Biochemist: We have an antibody Fv against a Nudix hydrolase domain-containing protein from Bacillota.

The target sequence is: MKYIMMNMVRILNGSQVVVLDKKKKWGWEGLTFPGGKVEPNESFVDAAIREVKEETNLDINKLVLNGVIQWVDLTRDETQVGLLYTTKNVNGKLVEENREGKLFWCDYNEFIDMDGKSDSMADILTIFNGENTEIVKYYENDKEVKKTILSRNEG

The starting design is: VH: QVQLVQSGAEVKKPGASVKVSCKGSGYTFTDYEIHWVRQAPGQRLEWIGEIFPESGFAYYNQKFKGRVTLTVDISASTAYMELSSLRSEDTAVYYCARDELLPGSRPGFDVWGQGTLVTVSS VL: DVVMTQSPLSLPVTPGEPASISCRSSQSLLNFFEGGSLNWYLQKPGQSPQLLIYGISNRASGVPDRFSGSGSGTDFTLKISRVEAEDVGVYYCMQSVPSVDTFGQGTKVEIK

Folding the sequences together gives this model.
Amino acid sequence: MKYIMMNMVRILNGSQVVVLDKKKKWGWEGLTFPGGKVEPNESFVDAAIREVKEETNLDINKLVLNGVIQWVDLTRDETQVGLLYTTKNVNGKLVEENREGKLFWCDYNEFIDMDGKSDSMADILTIFNGENTEIVKYYENDKEVKKTILSRNEG
Amino acid sequence: QVQLVQSGAEVKKPGASVKVSCKGSGYTFTDYEIHWVRQAPGQRLEWIGEIFPESGFAYYNQKFKGRVTLTVDISASTAYMELSSLRSEDTAVYYCARDELLPGSRPGFDVWGQGTLVTVSS
Amino acid sequence: DVVMTQSPLSLPVTPGEPASISCRSSQSLLNFFEGGSLNWYLQKPGQSPQLLIYGISNRASGVPDRFSGSGSGTDFTLKISRVEAEDVGVYYCMQSVPSVDTFGQGTKVEIK
Repeated sequence: MKYIMMNMVRILNGSQVVVLDKKKKWGWEGLTFPGGKVEPNESFVDAAIREVKEETNLDINKLVLNGVIQWVDLTRDETQVGLLYTTKNVNGKLVEENREGKLFWCDYNEFIDMDGKSDSMADILTIFNGENTEIVKYYENDKEVKKTILSRNEG
Repeated sequence: QVQLVQSGAEVKKPGASVKVSCKGSGYTFTDYEIHWVRQAPGQRLEWIGEIFPESGFAYYNQKFKGRVTLTVDISASTAYMELSSLRSEDTAVYYCARDELLPGSRPGFDVWGQGTLVTVSS
Repeated sequence: DVVMTQSPLSLPVTPGEPASISCRSSQSLLNFFEGGSLNWYLQKPGQSPQLLIYGISNRASGVPDRFSGSGSGTDFTLKISRVEAEDVGVYYCMQSVPSVDTFGQGTKVEIK
């Protein structure tokens, strides 16, 4: 079993959130939040800060861990673990585009109601909104076959 | 007919610069990014970088950063690659290729230019 | 950096017989959270490359169904179920990740 540690950061400034509109060739195309892989010898928080700087040019701190999501690939015997952080402490000017797609500030409530979010964002948002603390999604041959959810205070 | 047409072959001396053009036709130019790829004689394909026409945002293979500049002229549906401080090792065929940006699209370099031979010799 | 390694580098074939080309990446190309792309290109003699397969297994427009792609993680395969004379050329795999696009060395397919 191989584990790949990943992060995702909900970056808030007032009522606005940073949104990445991710291109299809990267997988998970559609509206999502910035994030990426944890590199060797990095703390999880340091990895999240580095990924945000590289992808958005924003400097962030005071990250809060909201929960975790797992994608278990039963065919490939691989699990990806997404550590989900929120921050309200952001400085700098958001770049409008990177190799993965376009970036913009979006009203958070408007974002919640938008169509075209990337796969799993509906589940991820239940962790960010405080409803759930852990979600595990199981895949066979690139199709979700099972999902388990840990609600807050039901551990 | 969808096509990318490149400028003609170039012969340059070491230390000079070259600018290769790539004109798109038969499609909406701003719906596709333009990639640049080169192939030295008998060698593998090597990715140089990409440019997003609408924004002008360019991303470069670190091997070429500092020597390559990608630009576009949307009104002419034309992308440009300029390579400076040429060396004999830069002798290659330079290709442009498009890659679709739209959601639900088919990613990949689906249309390529005919190639531009750049020869760097003393 | 990502390194793409193809095997074999030279593949002489008899028309009508199957062919198989391997491509190995130095790191995993796909995941559900952060994706990558694995494509196959054919460069026929004297021509520009042409897209055969995108996203591991999807045939590009106009590509015959004798071409198929498969694989996962670091190991990918292009298969030609029945090689035809027009299939000669150099086959390249390419990975696309946020940092770089990288081609394999190429596999030269030629008629015996």

How does it sit?

Structural biologist: All the structures and binding effects here come from computation rather than measurement. Numbering is sequential along each chain; H: and L: mark the heavy and light chains, and target residues have no prefix.

Target R99 forms salt bridges with H:E50 and L:D101 and lies against H:W47, H:F52 and H:Y59. Acidic heavy-chain residues pair with K23 and K25. In CDR-L1, L:F32 and L:F33 rest on W71.

Biochemist: Would H:F52Y/H:G104A be considered an affinity-maturing step?

Structural biologist: No, predicted affinity stays flat, so we keep the starting design. H:F52 in CDR-H2 lies against K23, E97 and R99, while H:G104 in CDR-H3 grazes K24. An added hydroxyl and methyl may be small enough to tolerate, but the variant has no reliable pose to confirm that.

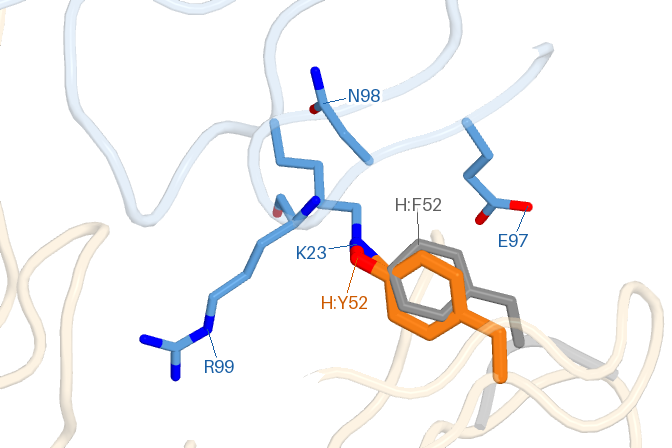
H:F52Y near K23, E97, N98 and R99, with the old side chain gray, the new one orange and target residues blue. These views use one predicted model apiece and draw its polar contacts as dashes; the discussion ignores those that don't recur across predictions.

Biochemist: Does H:Y59L/L:F33V improve binding?

Structural biologist: No, it makes predicted binding worse. The aromatic rings against R99 and W71 both give way to smaller aliphatic groups. Lost packing is plausible, though the new geometry is uncertain and either change could be responsible.

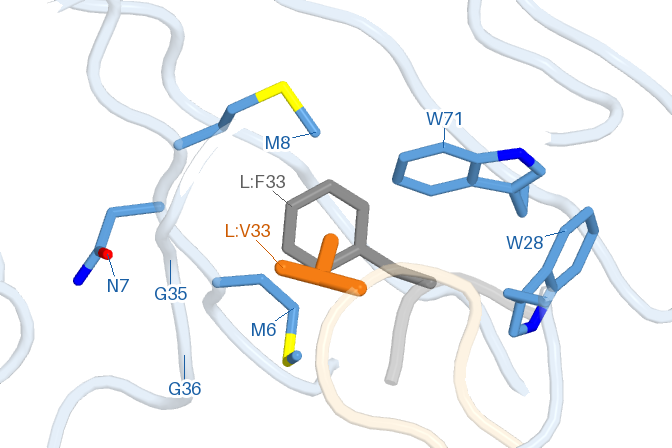
L:F33V among M6, M8, W28 and W71.

Biochemist: Does the L:S99K variant bind more tightly than the best design so far?

Structural biologist: Yes, it is predicted to bind more tightly, and we carry it forward. This CDR-L3 serine only brushes R99, and the lysine brushes E39 and R99. Neighbouring L:P98 gains a backbone hydrogen bond to R99, while H:L101 loses its packing against K23. A positive charge near E39 may help, but such light contact doesn't fully explain the gain.

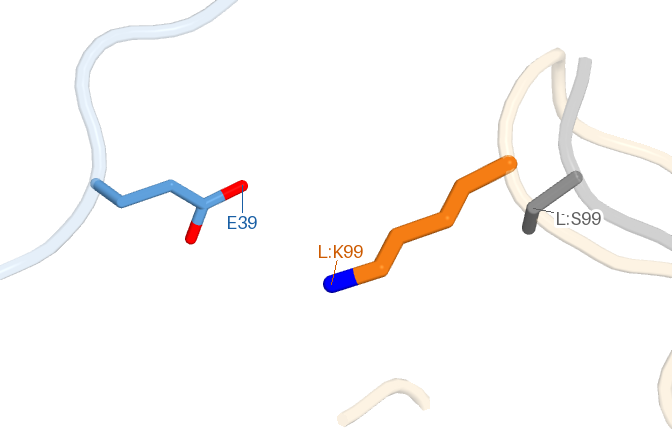
L:S99K beside E39.

Biochemist: Would L:F33A/L:P98H mature affinity?

Structural biologist: No, it sharply erodes predicted affinity. In the best design so far, L:F33 nestles among M6, N7, M8, W28 and W71, and L:P98 rests on W26 and E100. Alanine probably leaves that largely hydrophobic pocket unfilled, and losing proline may loosen CDR-L3. The variant can't be placed confidently, so both are inferences.

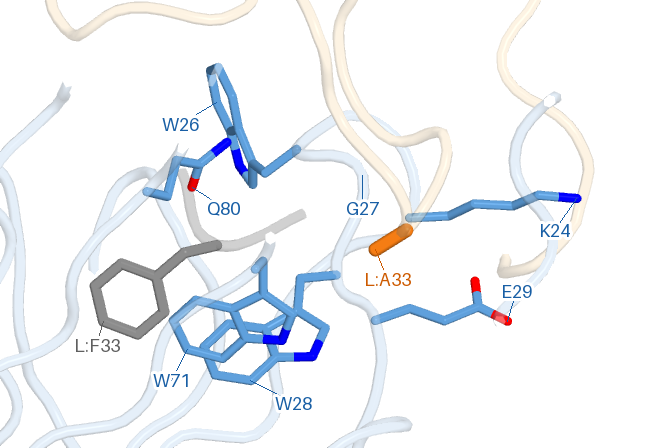
L:F33A, with the variant laid onto the earlier design's pose, near W26, W28, W71 and Q80.

Biochemist: Does H:G104I/L:G36Y improve binding to the target?

Structural biologist: No, computed binding is far worse. H:G104 skims K24, and L:G36 in CDR-L1 skims K25 and W26. Bulky replacements could crowd the target or disfavor backbone shapes that glycine allows, though no dependable pose emerges.

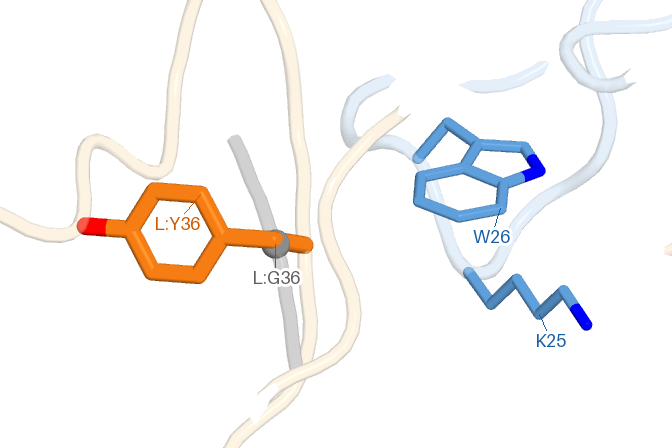
L:G36Y beside K25 and W26.

Biochemist: Does H:S55V/L:D101E bind more tightly than the best design so far?

Structural biologist: No; modelled binding is much weaker, and the new contacts are unresolved. H:S55 in CDR-H2 hydrogen-bonds to E97, which valine's side chain cannot do. L:D101 in CDR-L3 pairs with R99; glutamate keeps the charge, but its extra length may spoil the fit.

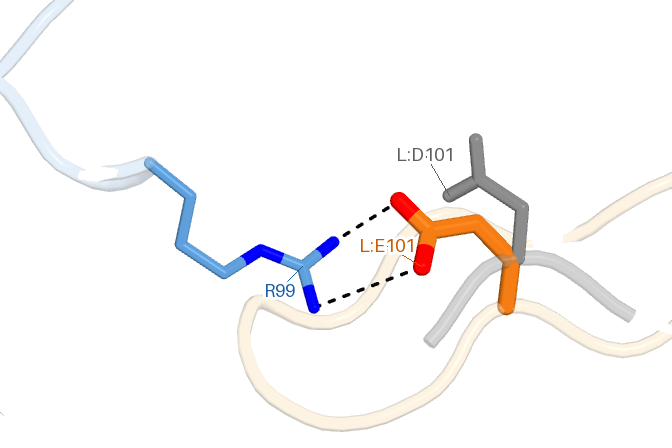
L:D101E beside R99.

Biochemist: Would L:L30F/L:D101N count as affinity-maturing?

Structural biologist: No, predicted affinity falls steeply. L:L30 in CDR-L1 lightly touches R76 and E78, and phenylalanine adds bulk there. Asparagine removes the charge that L:D101 offers R99. I suspect the salt bridge matters, but with paired changes and no trustworthy pose, I can't apportion the loss.

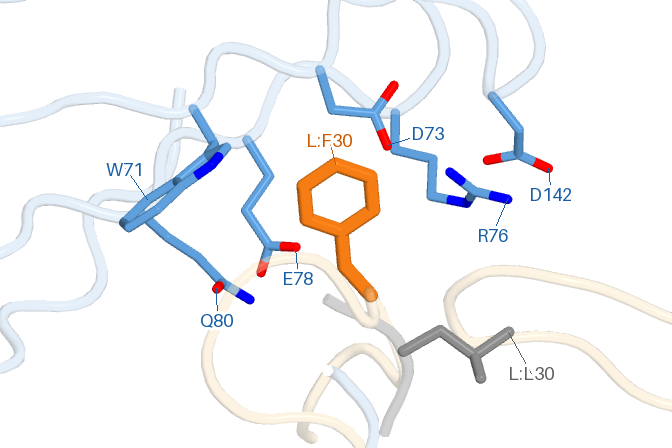
L:L30F near D73, R76, E78 and Q80.

Biochemist: Does H:G104K/H:R106G improve binding?

Structural biologist: No, it is expected to make binding worse. Both original CDR-H3 residues graze K24. The new lysine still does, while the glycine has no lasting contact. H:S105 gains packing against K24 and L:K99 a salt bridge with E54, but L:F32 loses D73. These mixed contacts give no clear explanation, although lysine beside K24 could be repulsive.

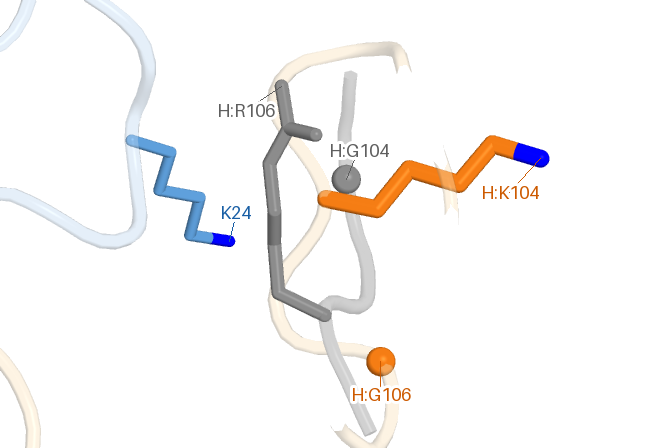
H:G104K/H:R106G near K24, with the old binder laid onto the new pose.

Biochemist: Is H:E50Y/L:E34D a tighter binder than the best design so far?

Structural biologist: No; predicted binding is far weaker. Tyrosine cannot replace the salt bridge from H:E50 in CDR-H2 to R99. L:E34 in CDR-L1 lies against M6 and hydrogen-bonds to the K37 backbone, which a shorter aspartate might not reach. Either could matter, and the variant's placement is uncertain.

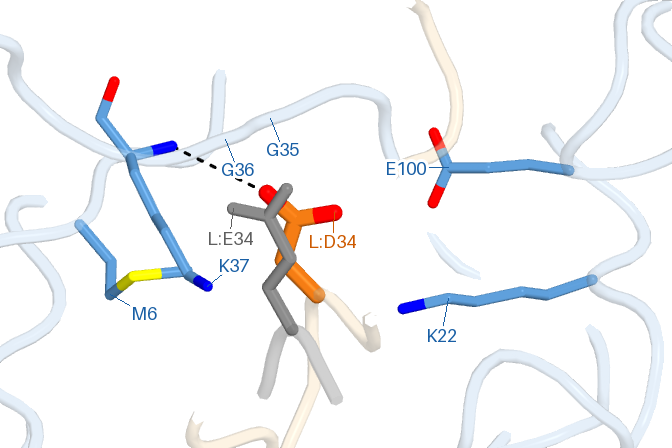
L:E34D near M6, K22, K37 and E100.

Biochemist: Would H:E33Y be an affinity-maturing change?

Structural biologist: No, computed affinity stays about level, so it isn't kept. This CDR-H1 glutamate forms salt bridges with K23 and K25, whereas tyrosine hydrogen-bonds to K23. H:F52 also loses its packing against E97, and L:F33 its backbone bond to Q80. Perhaps those salt bridges bring little net benefit, since charged groups pay to shed water.

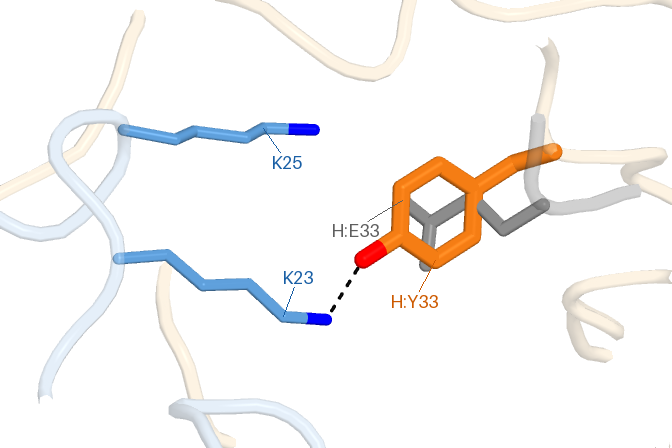
H:E33Y beside K23 and K25.

Biochemist: Does H:S55N improve binding?

Structural biologist: No, modelled binding gets worse. Serine's hydrogen bond to E97 disappears, and asparagine only skims E96 and E97. Because this change comes alone, it suggests that the small hydroxyl fits here in a way a longer polar group doesn't.

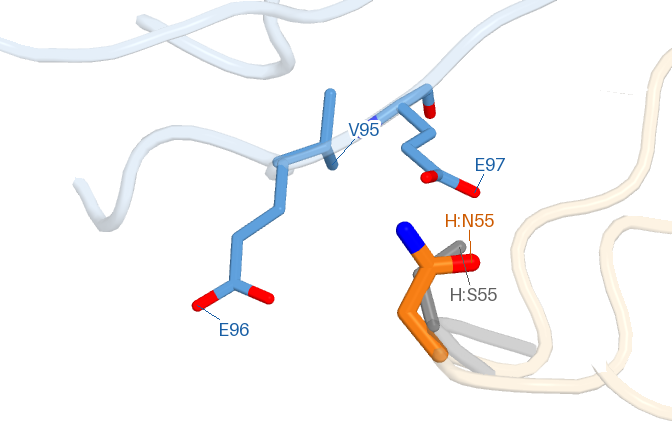
H:S55N near V95, E96 and E97, with the old binder laid onto the new pose.

Biochemist: Does H:S55K/L:F32V bind more tightly than the best design so far?

Structural biologist: No; binding is predicted to be much weaker. The step removes both the hydroxyl that bonds to E97 and the ring that lies against W71, D73 and Y139. Lysine might seem a good partner for E97, but any attraction appears insufficient to offset the losses. There is no reliable pose to say more.

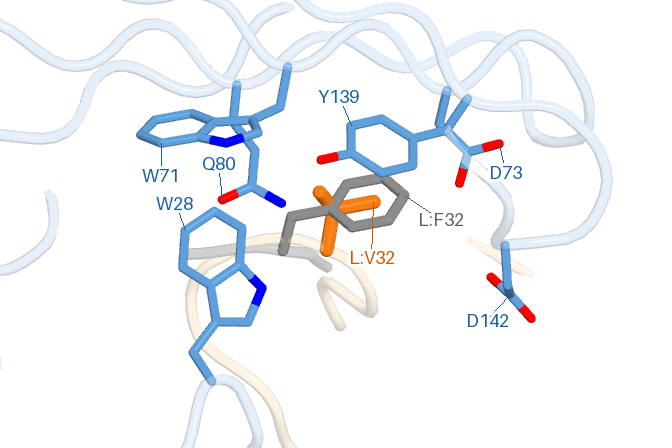
L:F32V among W28, W71, D73 and Y139.

Biochemist: Would H:P103R/L:V97T mature affinity?

Structural biologist: Yes, predicted affinity rises greatly, and both join L:S99K in the best design so far. H:P103 in CDR-H3 has no stable contact, whereas arginine forms a salt bridge with D21 and lies against E29. In CDR-L3, threonine keeps valine's backbone hydrogen bond to R99.

Elsewhere, H:G104 gains a backbone bond to E29, and L:L30 gains packing against D73 and a backbone bond to Q80. H:F52 loses E97, and L:F33 loses N7 and W28. Arginine reaching an acidic patch is the likeliest explanation, but no variant isolates it.

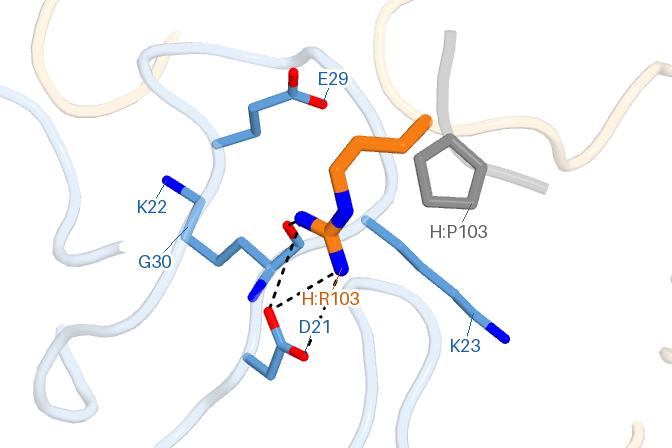
H:P103R near D21, K22, K23 and E29.

Biochemist: Does H:G104Y improve on that design's binding?

Structural biologist: No, it makes predicted binding far worse. Glycine's backbone bond to E29 is lost, and tyrosine merely brushes K24. H:F52 and L:F33 recover some packing, but L:L30 loses D73, and hydrogen bonds from L:N31 to G27 and L:F32 to W28 go too. A large side chain seems to disturb the wider fit, although alanine appears tolerable in the earlier pairing.

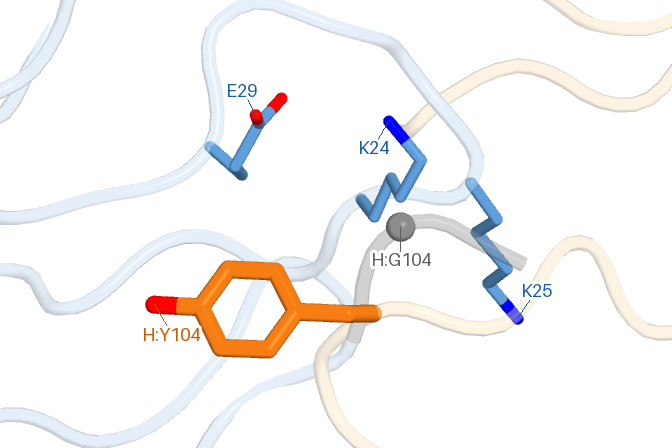
H:G104Y near K24, K25 and E29.

Biochemist: Does H:F52N/H:R106E bind more tightly than the best design so far?

Structural biologist: Yes, it is modelled to bind more tightly, and both changes are kept. H:F52 by now rests only on K23; asparagine instead hydrogen-bonds to E97. H:R106 grazes K24, K25 and W26, while glutamate makes no persistent contact. The new hydrogen bond could help, as could reversing a positive charge near those lysines.

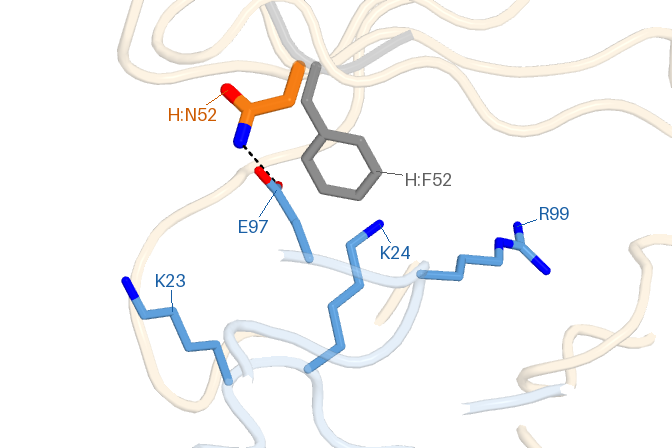
H:F52N near K23, K24, E97 and R99.

Biochemist: Would H:P107E/L:K99Y be considered affinity-maturing?

Structural biologist: No, it severely erodes computed affinity. H:P107 in CDR-H3 just touches K25, and glutamate packs against K24 and K25. L:K99, now salt-bridged to E54 despite nearby R50, becomes a tyrosine that hydrogen-bonds to E51. L:F33 loses its packing against G35, and L:S96 a hydrogen bond to W26. Losing the salt bridge or proline's rigidity may outweigh the new contacts.

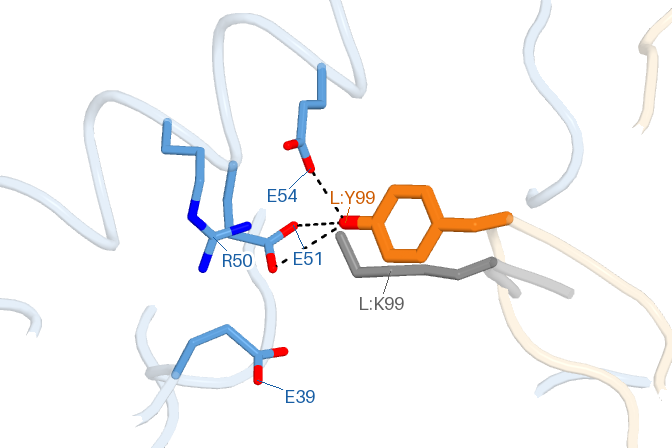
L:K99Y near E39, R50, E51 and E54.

Biochemist: Does H:F57I/L:N31D improve binding?

Structural biologist: No, predicted binding is much worse. H:F57 in CDR-H2 covers E97 and N98, while isoleucine reaches only E97. In CDR-L1, L:N31's hydrogen bond to the G27 backbone gives way to aspartate's packing against M6 and salt bridge with K37. Other contacts shift both ways: H:Y59 picks up N98, for example, while L:S28, L:L30 and L:F32 lose packing. The salt bridge may come at the cost of CDR-L1's fit, though the lost ring could matter too.

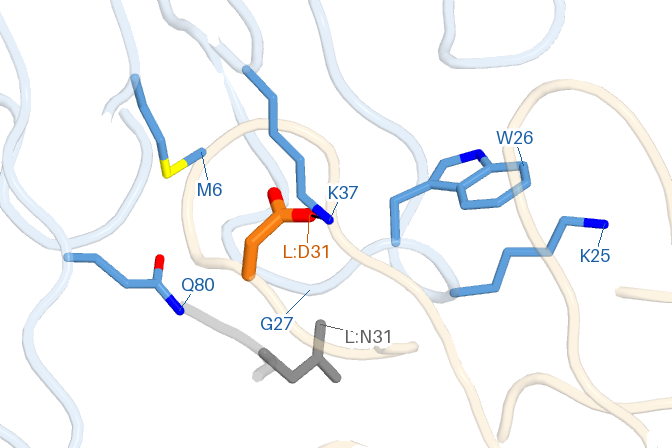
L:N31D near M6, G27, K37 and Q80.

Biochemist: Which design ranks best overall?

Structural biologist: The one carrying H:F52N/H:P103R/H:R106E/L:V97T/L:S99K. It is predicted to bind far better than the start, with a confidently modelled interface.

Its sequence is: VH: QVQLVQSGAEVKKPGASVKVSCKGSGYTFTDYEIHWVRQAPGQRLEWIGEINPESGFAYYNQKFKGRVTLTVDISASTAYMELSSLRSEDTAVYYCARDELLRGSEPGFDVWGQGTLVTVSS VL: DVVMTQSPLSLPVTPGEPASISCRSSQSLLNFFEGGSLNWYLQKPGQSPQLLIYGISNRASGVPDRFSGSGSGTDFTLKISRVEAEDVGVYYCMQSTPKVDTFGQGTKVEIK

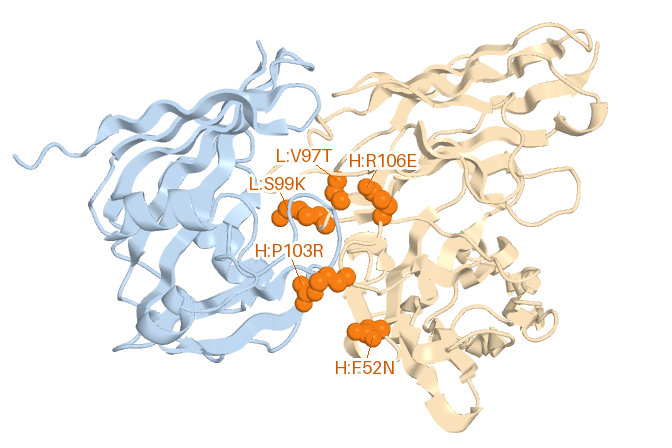
The whole final complex, with the target pale blue, the binder pale orange and side chains that differ from the start as orange spheres.

Biochemist: So what does this target want from a binder?

Structural biologist: The predictions favor surrounding R99 with acids at H:E50 and L:D101 and aromatic rings at H:W47 and H:Y59. At E97, they favor compact hydrogen-bond donors, H:N52 and H:S55, beside the ring of H:F57. CDR-L1 supplies hydrophobic packing: L:L30 against I4, L:F32 against W28, W71 and Y139, and L:F33 against M6, M8 and W71. L:N31 ties that loop to the target's backbone.

They also favor matching charge locally, with H:R103 at D21, L:K99 at E54, and perhaps an acid at H:E106, where arginine approaches K24 and K25.

They argue against bulk at H:G104, replacing H:S55, shrinking the CDR-L1 rings or altering the acids around R99. Only H:G104Y and H:S55N show those penalties in isolation; the other warnings rest on paired changes.